# Mutating a nanobody against an archaeal RelE/ParE family toxin

The target was an archaeal RelE/ParE family toxin from a type II toxin-antitoxin system.

Target sequence: MRPIKKADGIIFAEDKTEEAFNSLPEEDWLKKAIKRAIDTLKENVFSGEKIRKELIPKEYIQKYNIDNLFWYKLSKGWRLVYSVAGDDIEVLAIIIEYFDHKNYERRFKY

Starting nanobody, numbered sequentially along the chain: EVQLVESGGGLVQPGGSLRLSCAASGFLFRFHTMYWVRQAPGKGLEWVSEIGPIQGTTKYADSVEGRFTISRDNAKNTLYLQMNSLRPEDTAVYYCAKGPPYVFGGKDDIDSRGQGTLVTVSS

All structures and effects on binding described here were computed rather than measured.

Mutant 1. Following P101L+Y102G, the predicted complex was far less stable than with the starting design. In the binder's CDR3 loop, Pro101 had rested on target Gly9 and formed a backbone hydrogen bond with target Ile10, which Tyr102 grazed. The mutant could not be placed reliably, so its contacts were unknown. Removing a proline and adding a glycine may have loosened the loop.

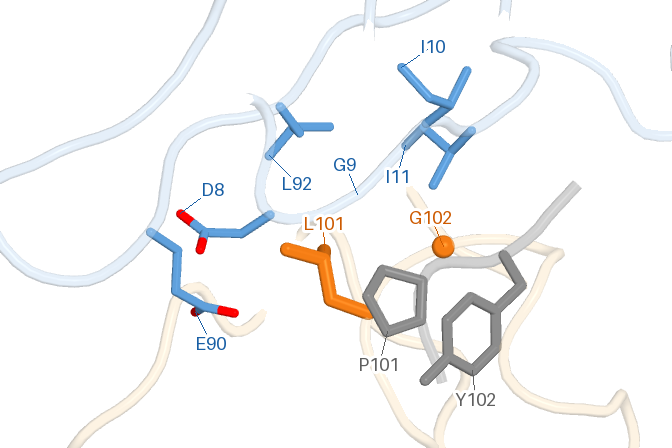
P101L+Y102G near target Gly9, Ile10 and Leu92, with old side chains in gray, new ones in orange and target residues in blue. The close-ups each come from a single predicted structure, whose polar contacts are dashed; some don't hold up in repeat predictions, and the text doesn't count them.

Mutant 2. In a word, the prediction for Y102N+V103I was neutral. Binder Ile103 kept valine's backbone hydrogen bond to target Ile10 and its packing against target Ile10, Ile11, Phe12 and Ile38. Asn102, like the tyrosine, made only glancing contact, suggesting that the ring had contributed little. The starting sequence remained the working design.

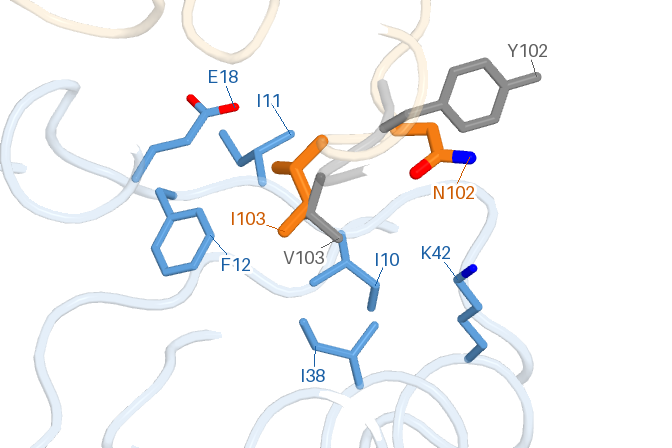
Y102N+V103I beside target Ile10, Phe12, Ile38 and Lys42.

Mutant 3. G52R+G105R raised predicted affinity. In CDR2, Gly52 had hardly reached target Asp15, whereas Arg52 formed salt bridges with both Asp15 and Glu18 on a target helix. Arg105 in CDR3 only brushed target Asn22, so charge pairing at 52 was the likelier cause, although it was not tested alone. Nearby, binder Ile54 and Gln55 gained contacts while Pro53 and Thr57 lost some. This became the working design.

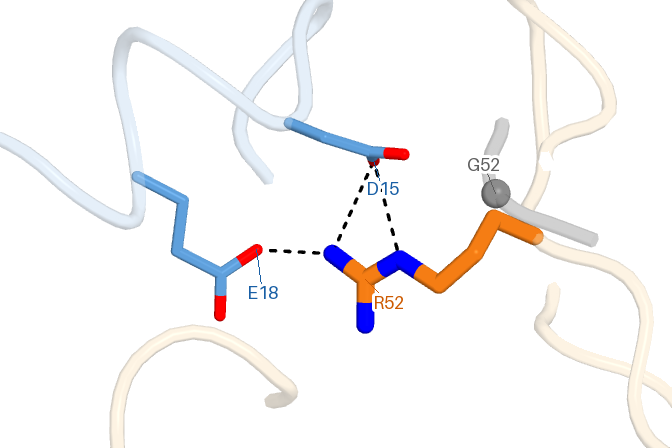
G52R with target Asp15 and Glu18.

Mutant 4. Following P101L+Y102G, now alongside the two arginines, the modelled complex was less stable. Binder Leu101 reached target Leu92 as well as Gly9, but lost proline's backbone hydrogen bond to target Ile10. Gly102 touched the target strand only lightly, and binder Arg30 lost its bond to the backbone of target Tyr64. The added packing apparently did not repay these losses.

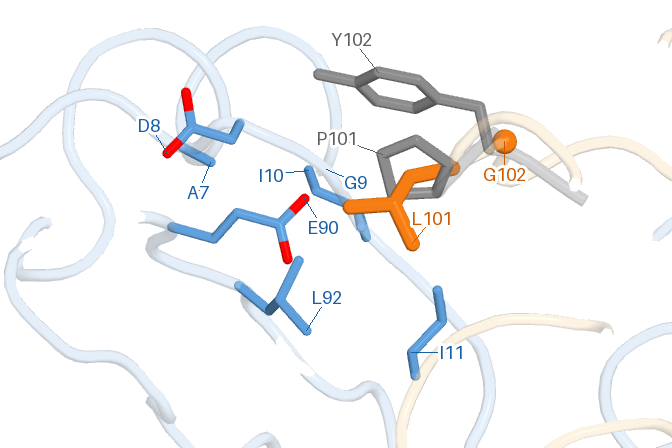
P101L+Y102G beside target Asp8, Gly9, Ile10 and Leu92.

Mutant 5. The computed verdict on R52A+G106F was far worse. Binder Ala52 was too short and uncharged to retain the salt bridges to target Asp15 and Glu18, while CDR3 position 106 made no lasting contact as either residue. This supported a role for Arg52, though replacing a glycine with phenylalanine could also have strained the loop.

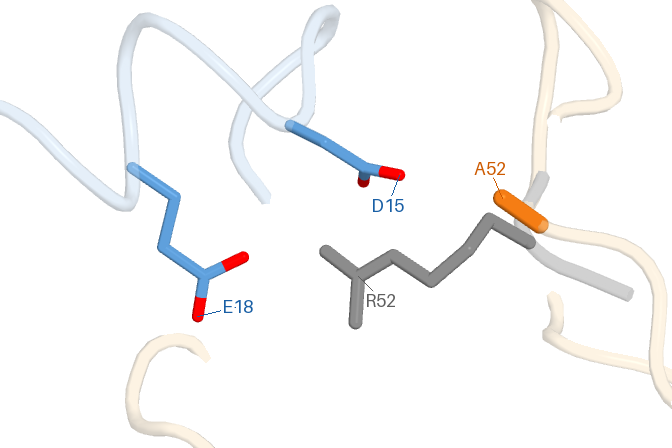
R52A with target Asp15 and Glu18.

Mutant 6. Q55L+P101L+Y102G+F104Y raised expected affinity. In CDR2, Leu55 gave up glutamine's hydrogen bond to the backbone of target Asp15 but added packing against target Lys63 and Tyr64. Leu101 spread across target Asp8, Gly9, Ile11 and Leu92, and Gly102 took over the backbone bond to target Ile10. Tyr104 lay against target Phe21 and Lys35 instead of Ile38. The pair at 101 and 102 had twice done harm, so its effect seemed to depend on the accompanying mutations. All four were carried forward.

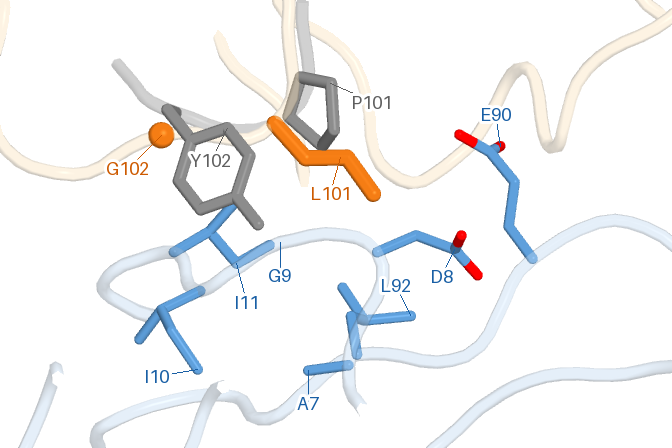
P101L+Y102G among target Asp8, Gly9, Ile10, Ile11 and Leu92.

Mutant 7. Following H32K+T57K+G102F+V103Y, the predicted complex was much less stable. In CDR1, Lys32 replaced a hydrogen bond to target Glu90 with a salt bridge. Lys57 settled against target Asp15, which lost its salt bridge to binder Arg52. Phe102 added packing, but Tyr103 traded valine's nonpolar contacts with target Ile10, Ile11 and Ile38 for packing and hydrogen bonding with target Glu18. Two adjacent new rings may have crowded CDR3, though no single mutation could be blamed.

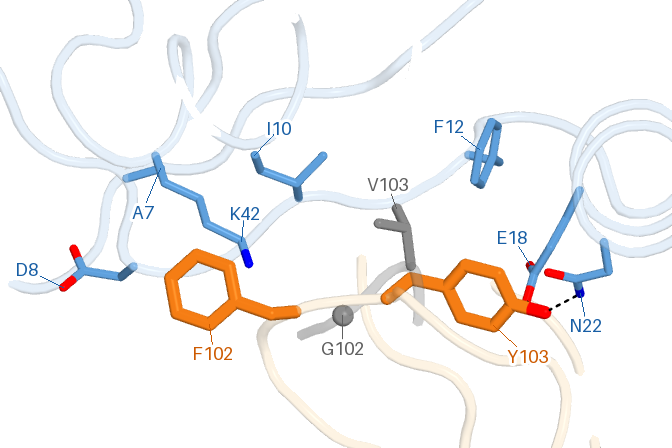
G102F+V103Y near target Ile10, Phe12, Glu18 and Lys42.

Mutant 8. Summed up in a word, the prediction for P100A+G102M was better. Binder Met102 lay against target Lys42, whose long hydrocarbon stem can suit a flexible, nonpolar partner. Glycine's backbone bond to target Ile10 disappeared, though the resulting design had one from Leu101. Binder position 100 made no steady contact before or after, so any effect there was probably on loop shape. Although Arg52 lost its salt bridge to target Asp15, this became the working design.

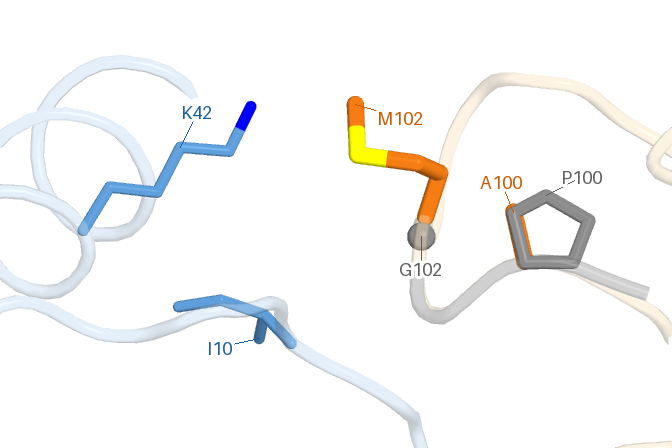
P100A+G102M with target Ile10 and Lys42.

Mutant 9. L55Y+V103W sharply lowered predicted affinity. Binder Tyr55 kept contact with target Lys63 but lost leucine's packing against target Glu14 and Tyr64. Val103 by now only skimmed the target; Trp103 pressed on target Ile10, while binder Leu101 came away from target Ile11. The larger rings may have displaced packing that already fitted well.

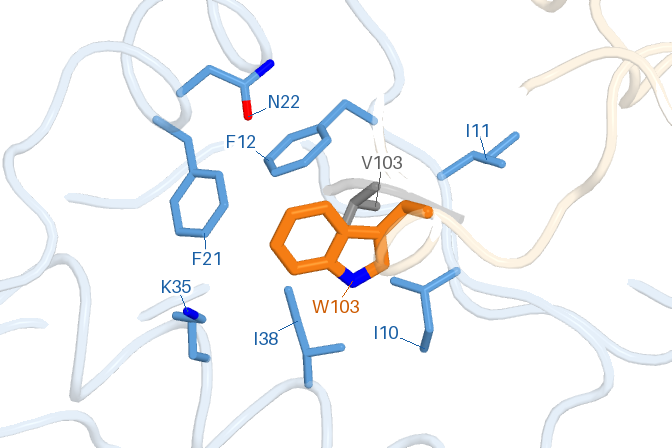
V103W near target Ile10, Ile11, Phe12 and Ile38.

Mutant 10. Following F31V+A100P+M102V+Y104F, the computed complex was far less stable. In CDR1, Phe31 had covered target Ile11, Ala85, Leu92 and Ile94, a nonpolar patch of which Val31 reached only Leu92. Val102 lost methionine's contact with target Lys42. Phe104 still met target Phe21, and Pro100 stayed off the interface, so the shortened side chains offered the simplest explanation.

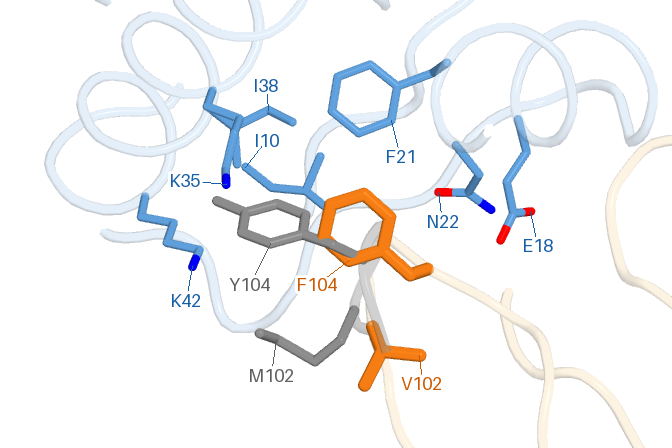
M102V+Y104F near target Ile10, Phe21 and Lys42.

Mutant 11. For F31V+L55E, the one-word prediction was worse. Binder Val31 again held only target Leu92. Glu55 stayed against target Glu14 and bonded to the backbone of target Asp15, but left target Lys63 and Tyr64. Binder Arg52 and Lys59 both gained salt bridges to target Asp15, yet these polar gains apparently could not replace the lost packing.

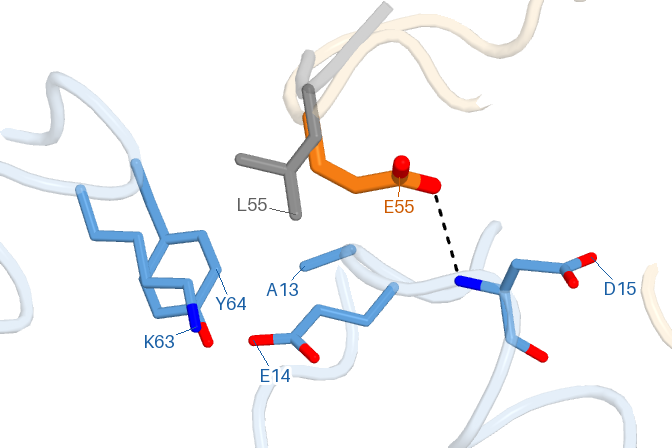
L55E beside target Glu14, Asp15, Lys63 and Tyr64.

Mutant 12. F27P+L28I lowered modelled affinity. In CDR1, Leu28 had lain along a target loop at Gly86, Asp87 and Glu90, with a hydrogen bond from its backbone to Glu90. Ile28 retained only the packing against Glu90, and binder His32 also lost its bond to that residue. Position 27 made little contact either way. Proline and the beta-branched isoleucine both restrict the backbone and may have reshaped CDR1.

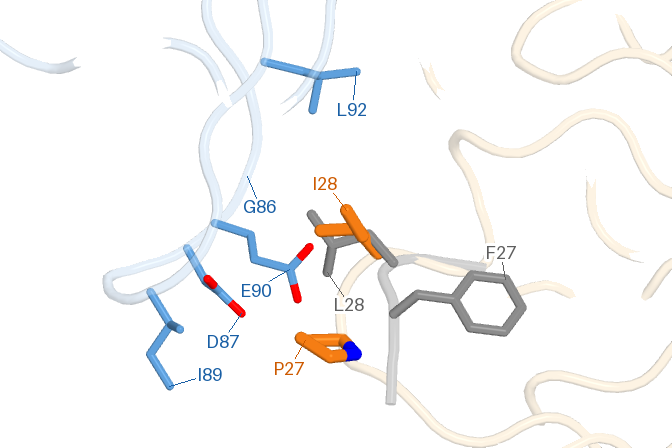
F27P+L28I beside target Gly86, Asp87 and Glu90.

Mutant 13. Following G26N+R52N+I54N+L101F, the predicted complex was much less stable. No trustworthy binding arrangement emerged, leaving only the old contacts as clues. Binder Gly26 had been peripheral, but Arg52 had paired with target Glu18, Ile54 had packed against target Ala13, Tyr64 and Ile94, and Leu101 had sat on the target's strands. Changing them together probably removed several supports at once.

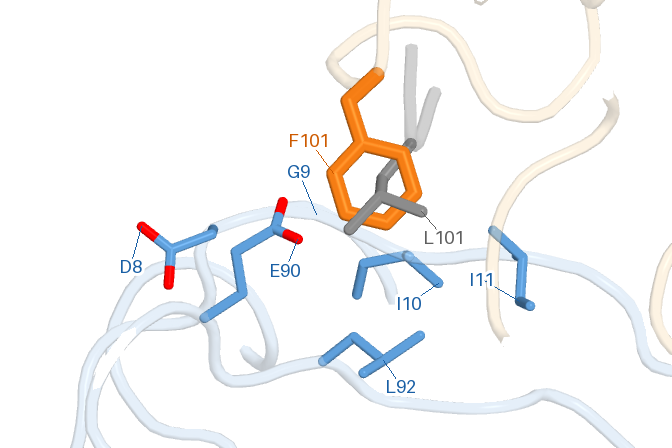
L101F, with the mutant laid onto the working design's pose, near target Gly9, Ile11 and Leu92.

Mutant 14. The computed verdict on F31V+M102G was worse. Binder Val31 once more gave up target Ile11, Ala85 and Ile94. Gly102 had no side chain to reach target Lys42 and did not recover its earlier backbone bond to target Ile10. Binder Ile54 gained contact with target Ile11 as Leu101 lost it, but that exchange apparently did not compensate.

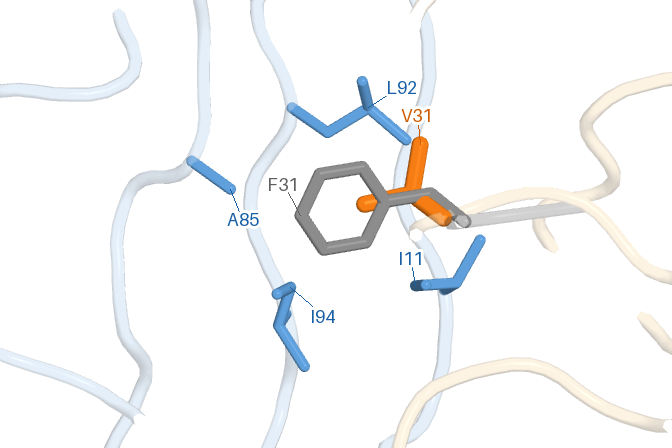
F31V with target Ile11, Ala85, Leu92 and Ile94.

Mutant 15. F31T+H32Y+M102V+D108S greatly lowered expected affinity. Binder Thr31, small like valine, reached only target Leu92, and Val102 lost target Lys42. Tyr32 preserved the hydrogen bond to target Glu90 and added packing, while CDR3 position 108 remained out of steady contact. The losses again pointed to positions 31 and 102, without separating their effects.

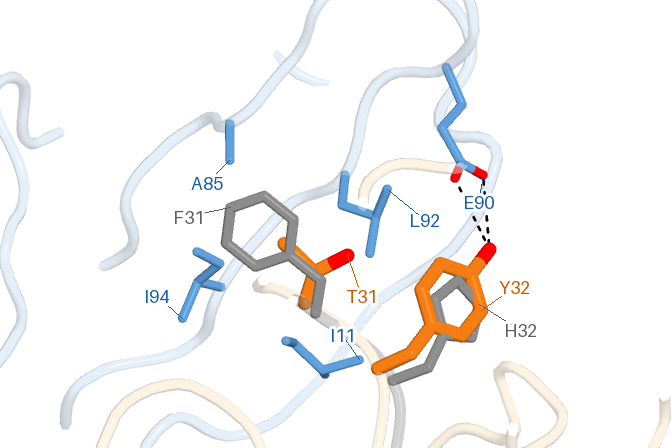
F31T+H32Y near target Ile11, Glu90, Leu92 and Ile94.

Mutant 16. Following H32R+Y104F, the modelled complex was far less stable. Binder Arg32 formed a salt bridge with target Glu90 in place of histidine's hydrogen bond, and Phe104 kept target Phe21 while adding Ile38. Binder Leu28 shifted from target Gly86 to Leu92, and Leu101 lost target Ile11. These modest changes did not explain so large a drop.

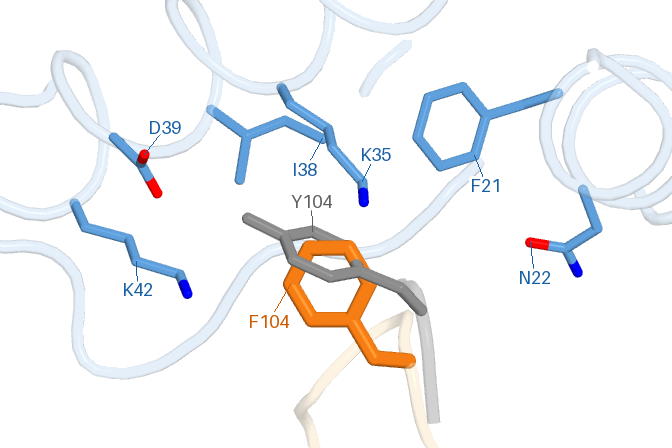
Y104F near target Phe21, Lys35 and Ile38.

The best design overall was mutant 8, which carried G52R+Q55L+P100A+P101L+Y102M+F104Y+G105R relative to the start. It was predicted to bind far better than the starting nanobody, and its interface was modelled with confidence.

Final sequence: EVQLVESGGGLVQPGGSLRLSCAASGFLFRFHTMYWVRQAPGKGLEWVSEIRPILGTTKYADSVEGRFTISRDNAKNTLYLQMNSLRPEDTAVYYCAKGALMVYRGKDDIDSRGQGTLVTVSS

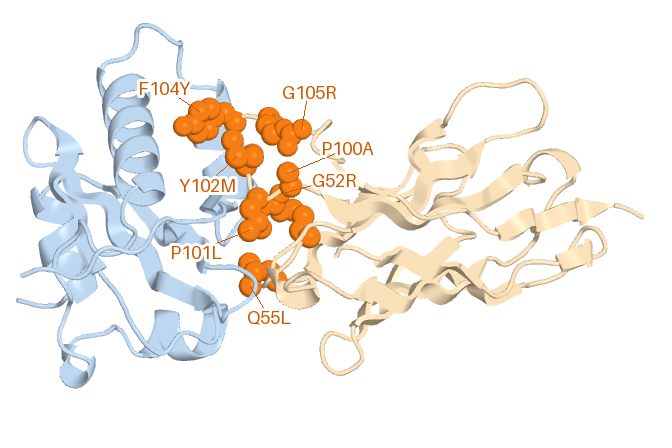
The whole final complex, with the target in pale blue, the binder in pale orange and side chains that differ from the start as orange spheres.

For this target, the predictions favored a binder that covered the nonpolar strand surface around target Ile11, Ala85, Leu92 and Ile94. That meant a large aromatic side chain at binder position 31, supported by aliphatic Ile54 and Leu101, with Leu55 extending the packing to target Lys63 and Tyr64. In CDR3, they favored a backbone hydrogen bond to target Ile10, a long, flexible Met102 against target Lys42, and an aromatic Tyr104 against target Phe21. Around this core, positively charged Arg52 and Lys59 paired with target Glu18 and Glu19, while His32 and the backbone of Leu28 bonded to target Glu90.

The predictions disfavored mutants that shrank binder Phe31, removed Arg52, put lysine or arginine at 32, placed large rings at 103, replaced Leu55 with tyrosine or glutamate, or restricted the backbone at 27 and 28. Every mutant combined several mutations, so these preferences were inferences about positions in context. An added salt bridge repeatedly failed to rescue a mutant that had lost established packing, and the same CDR3 pair appeared in both losing and winning combinations.